Q: What surface does the binder cover on its target, an EthD domain-containing protein from Burkholderiales?

The target sequence: MFKIIYCIRKKAGLTREQFLSHWLGVHGPIVVENQAVLRIARYVQTAPLEHDFSARVERRGVLDPAYDGVAELYWADETDFRHAFADGEALRIQKILADDERNFVDHAGSARWISREIVAVPCAPTR

The starting binder, a 64-residue minibinder: NRSKYEKALKRAKRYHRFVKKYLKETGDSPKLLRAFDKDFKEYLKQLRKRYKKEDKEDDDDDDQ

A: Its two helices lie mainly along a helical stretch of the target, from Arg16 to Glu33, with charged ends and a largely nonpolar middle. All structures and binding outcomes here are computed, not measured.

Q: The first step makes two replacements, Y22M and Y43A. How does this variant bind compared with the parent sequence?

A: It is predicted to bind more weakly. Tyr43, on the binder's second helix, rests against target Pro29 and Ile30 and hydrogen-bonds to Glu33 and the Pro29 backbone. Alanine keeps none of this. Binder position 22 contributes little either way, so the missing ring is the likelier cause.

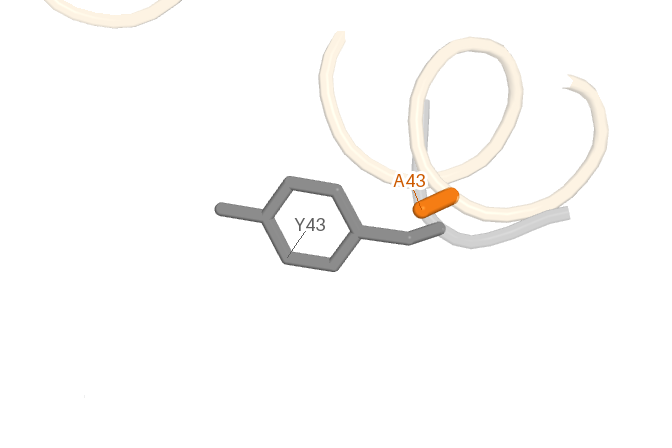
Y43A, with the old binder laid onto the new pose and no target residue near enough to draw; close-ups show old side chains gray, new ones orange and target residues blue. Here and below, any dashes link polar atoms that lie close in one sampled model; the description keeps to bonds found in a majority of the models.

Q: What is the verdict on Y43M with R50E?

A: Strongly detrimental, by prediction, and no reliable bound arrangement emerges. Methionine lacks the tyrosine's ring and hydroxyl, while binder Arg50, which forms a salt bridge with target Glu33, becomes an acid that would probably repel it.

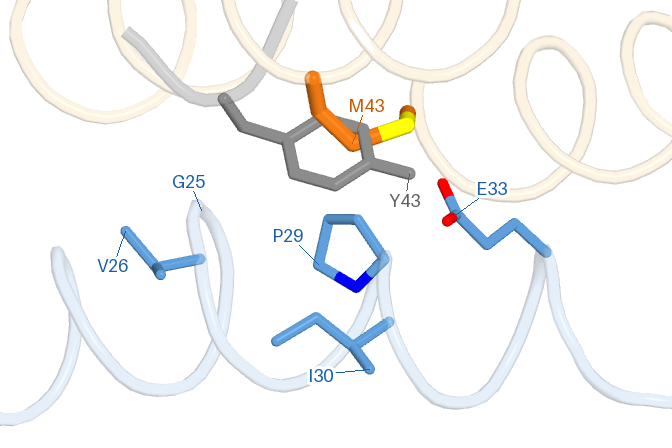
Y43M near target Pro29, Ile30 and Glu33.

Q: With D28L and D39M, does binding drop?

A: Yes, it is expected to drop. Leucine in the binder's loop cannot reproduce Asp28's salt bridge to target Arg16. Met39 lies against target Ser21, Gly25 and Val26 but loses the aspartate's hydrogen bond to Ser21. The binder's backbone bonds to that serine disappear too.

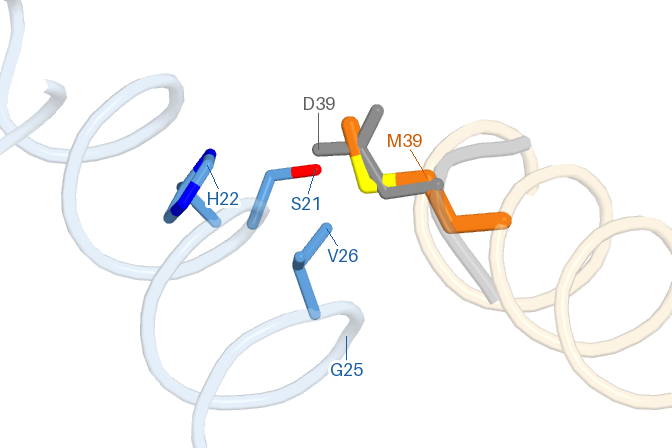
D39M near target Ser21, Gly25 and Val26.

Q: Do L32F and F36V reduce binding?

A: Yes, the predicted reduction is large. On the second helix, Phe32 meets the same target residues as leucine: Glu17, Leu20 and Ser21. Val36 touches only Ser21, giving up Phe36's backbone bond there and its contact with target Leu24 and Gly25. Neither replacement can be blamed individually.

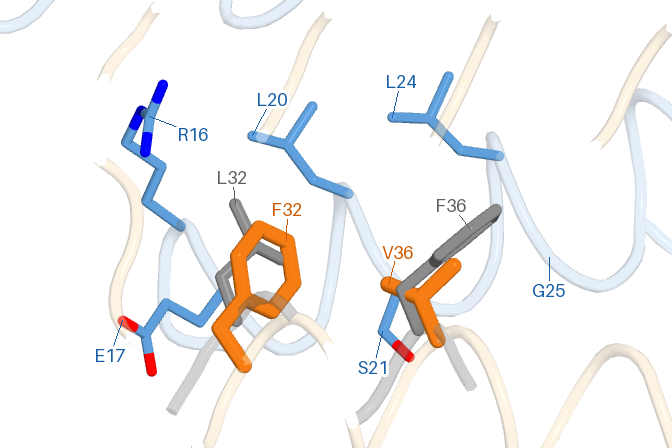
L32F and F36V near target Glu17, Leu20, Ser21 and Leu24.

Q: Would a variant with Y43W and L47A outcompete the parent sequence?

A: No, it is predicted to lose by a wide margin. Tryptophan still reaches target Pro29 and Glu33, but loses Ile30 and both of the tyrosine's hydrogen bonds. Ala47 no longer reaches Glu33. New contacts from the binder's first helix apparently cannot compensate.

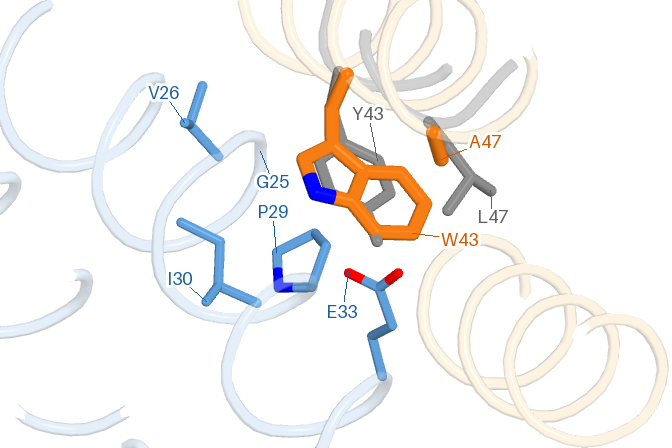
Y43W and L47A near target Pro29, Ile30 and Glu33.

Q: What is the impact of Y15H and D39E?

A: Modelled binding strength decreases. Tyr15, on the first helix, spans target Leu24, Gly28, Pro29 and Val32, hydrogen-bonding to Gln45 and the Leu24 backbone. The shorter histidine retains only Pro29 and Val32. Binder Glu39 keeps the aspartate's charge but loses its hydrogen bond to target Ser21.

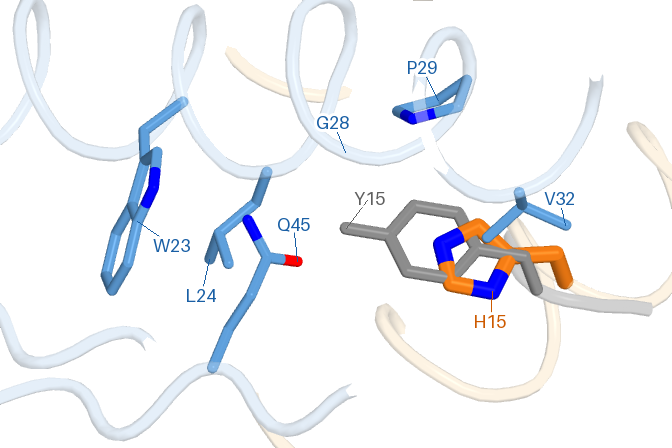
Y15H near target Leu24, Pro29, Val32 and Gln45.

Q: How does the R11E and L47F variant compare with the parent sequence?

A: Its computed binding is weaker. Binder position 11 only grazes the target before and after, and Phe47 leans on target Glu33 as leucine does. The contacts offer no clear explanation, though an added negative charge near Glu33 may be unfavorable.

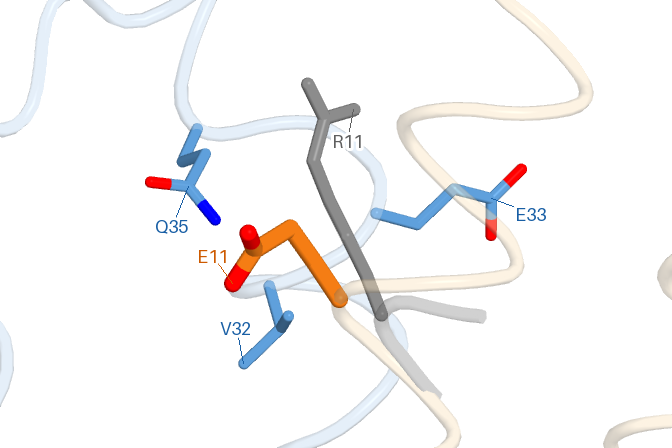
R11E near target Val32, Glu33 and Gln35.

Q: And the verdict on D28S with L32Q?

A: Predicted to be very detrimental, with the binder's placement left uncertain. Serine removes the charge that pairs with target Arg16, and polar glutamine replaces a leucine nestled against target Leu20. Together they may loosen this end of the interface.

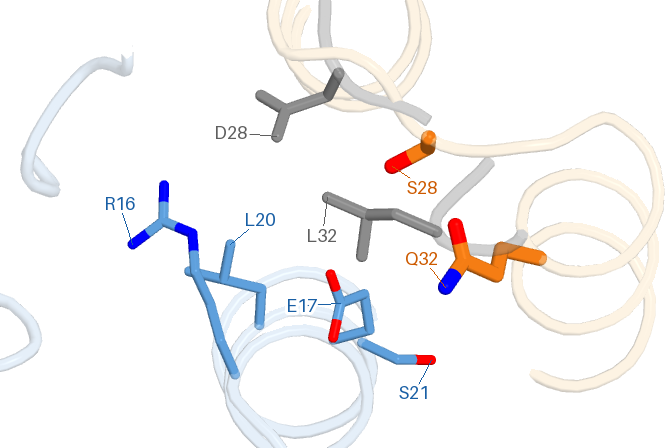
D28S and L32Q near target Arg16, Glu17, Leu20 and Ser21.

Q: Does binding fall with F36Y and Y43I?

A: Yes, steeply in the prediction, which yields no trustworthy complex. Tyr36 adds a hydroxyl to a ring that sits against target Leu24 and Gly25, perhaps crowding it. Isoleucine cannot supply Tyr43's side-chain hydrogen bonds. Either could be responsible.

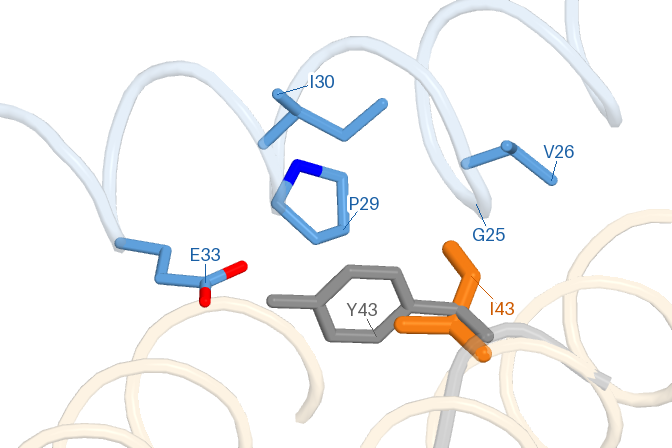
Y43I near target Pro29, Ile30 and Glu33, with the variant laid onto the earlier design's pose.

Q: Do F36V and D39A reduce binding?

A: No, they greatly increase predicted binding, and this variant becomes the parent sequence. Val36 fits against target Ser21 and Leu24, and Ala39 against Gly25, although hydrogen bonds to Ser21 are lost. Smaller side chains may let the helix settle better against the target, where glycine offers a flat surface. Since F36V also appears in a poor variant, with L32F, its effect may depend on its neighbors, or alanine may supply the gain.

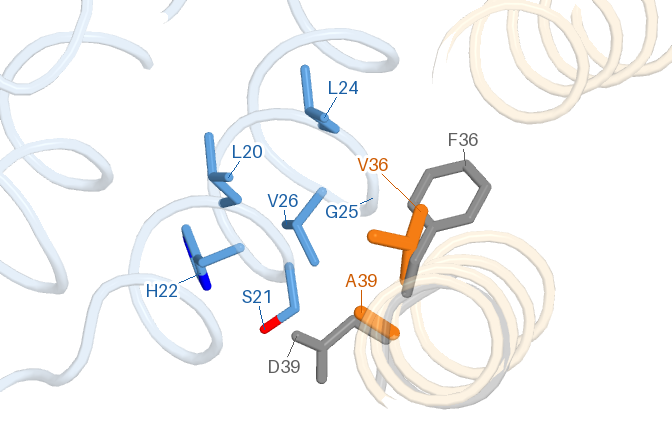
F36V and D39A near target Ser21, Leu24 and Gly25.

Q: Would Y15G with Y51H outcompete this parent sequence?

A: No, it would be expected to lose. Glycine gives up all of Tyr15's packing and hydrogen bonds, and may also destabilize the binder's helix. Binder position 51 merely brushes target Glu33 with either side chain, which points to Y15G.

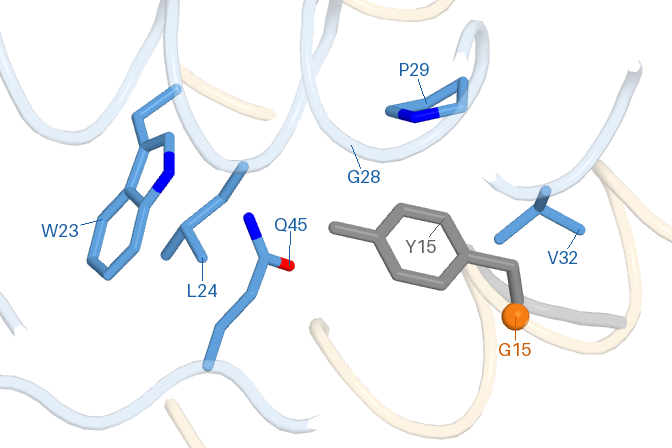
Y15G near target Gly28, Pro29, Val32 and Gln45.

Q: What impact do A39S and Y51F have?

A: Predicted binding strength is essentially unaffected, so the parent sequence stays. Ser39 keeps the contact with target Gly25 and adds a hydrogen bond to the Ser21 backbone, while Phe51 loses a marginal touch on Glu33. Serine seems small enough to fit.

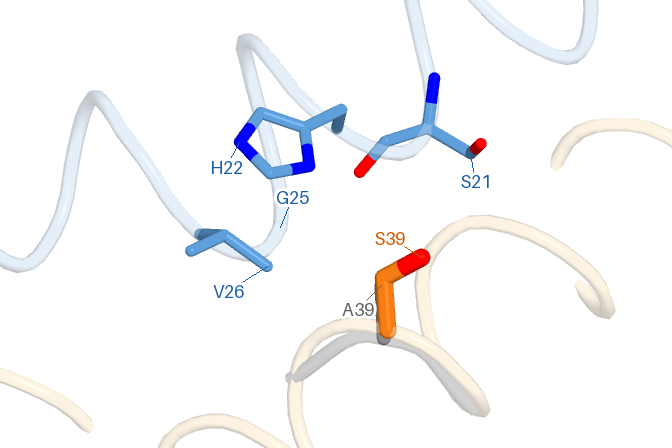
A39S near target Ser21 and Gly25.

Q: How does the variant with A39Y and R50E bind?

A: Far more weakly than the parent sequence, by prediction. Tyr39 spreads across target Ser21, Gly25 and Val26, but binder Val36 loses target Leu24 and binder Phe40 loses Pro29, as if the ring props the helix away. Glu50 also replaces the salt bridge with a like charge beside target Glu33.

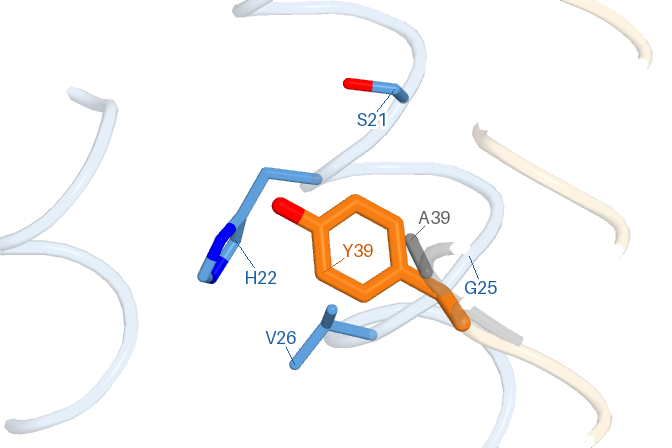
A39Y near target Ser21, Gly25 and Val26.

Q: What is the verdict on R11Y with R50I?

A: Severely detrimental in the model, which cannot place the binder with confidence. Both replacements remove positive charge near target Glu33. Arg11 is hardly in contact, so losing Arg50's salt bridge is the more obvious suspect.

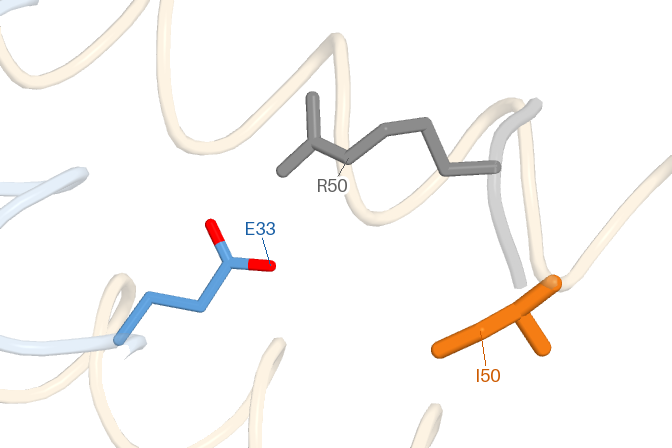
R50I near target Glu33, with the variant laid onto the earlier design's pose.

Q: With V36A and A39P, does binding drop?

A: Yes, predicted binding drops sharply. Ala36 loses valine's contacts with target Ser21 and Leu24. Pro39 still meets Gly25, but proline lacks the backbone hydrogen that holds a helix together. Distortion might explain why binder Phe40 and Tyr43 lose target Pro29 and Ile30, respectively.

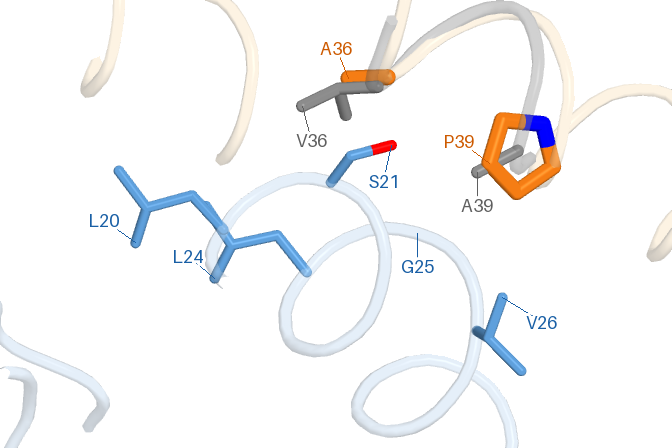
V36A and A39P near target Ser21, Leu24 and Gly25.

Q: Do A8G and L47M reduce binding?

A: No, they are predicted to increase it, and both are carried forward. Flexible Met47 lies against target Glu33, which Leu47 only skims in the parent sequence. Binder position 8 remains marginal, but nearby Lys4 gains a salt bridge to target Glu89, and Arg11 gains contact with Val32 and a hydrogen bond to the Glu33 backbone. The first helix may sit differently, though the credit cannot be divided.

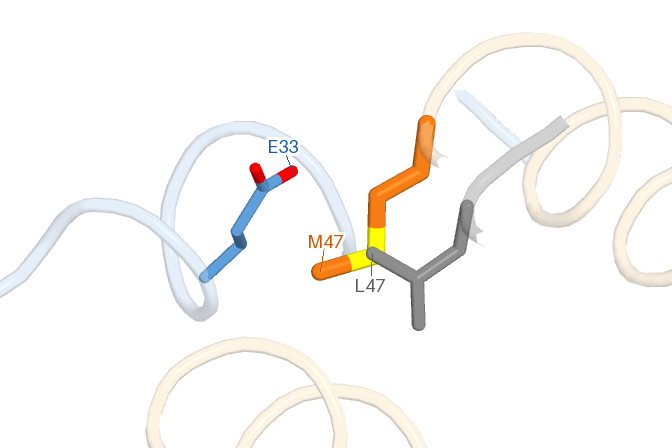
L47M near target Glu33.

Q: Which design is best overall?

A: This last one, carrying A8G, F36V, D39A and L47M. It is predicted to bind far better than the start, with a confidently modelled interface.

Its sequence: NRSKYEKGLKRAKRYHRFVKKYLKETGDSPKLLRAVDKAFKEYLKQMRKRYKKEDKEDDDDDDQ

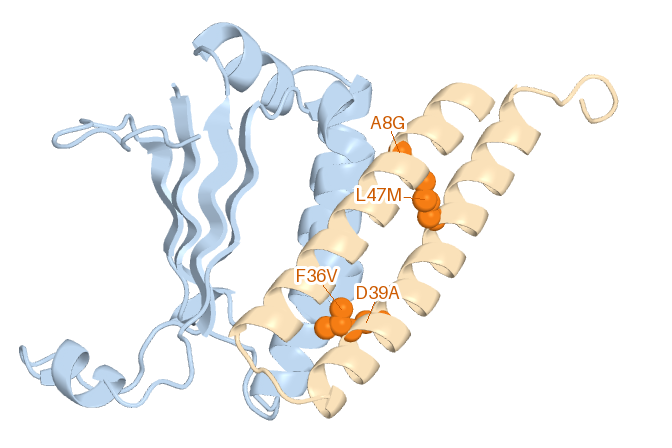
The final complex, with the target pale blue, the binder pale orange and side chains that differ from the start as orange spheres.

Q: What does this target want from a binder?

A: The predictions favor tyrosines at binder positions 15 and 43, flanking target Pro29 with their rings and hydrogen-bonding to Gln45 and Glu33, respectively. They favor Arg50 opposite target Glu33, with Arg11 and Met47 nearby, and Asp28 in the loop near target Arg16. Nonpolar Val19, Leu32 and Phe40 on the binder cover target Leu24, Leu20 and Pro29. Opposite target Ser21 and Gly25, compact side chains do best: valine at 36 paired with alanine or serine at 39.

They disfavor replacing either of those tyrosines, adding acids near target Glu33, putting bulk or proline at 39, shrinking 36 to alanine, and making 32 polar or aromatic. Because every step changes two positions, these single-position preferences remain inferences.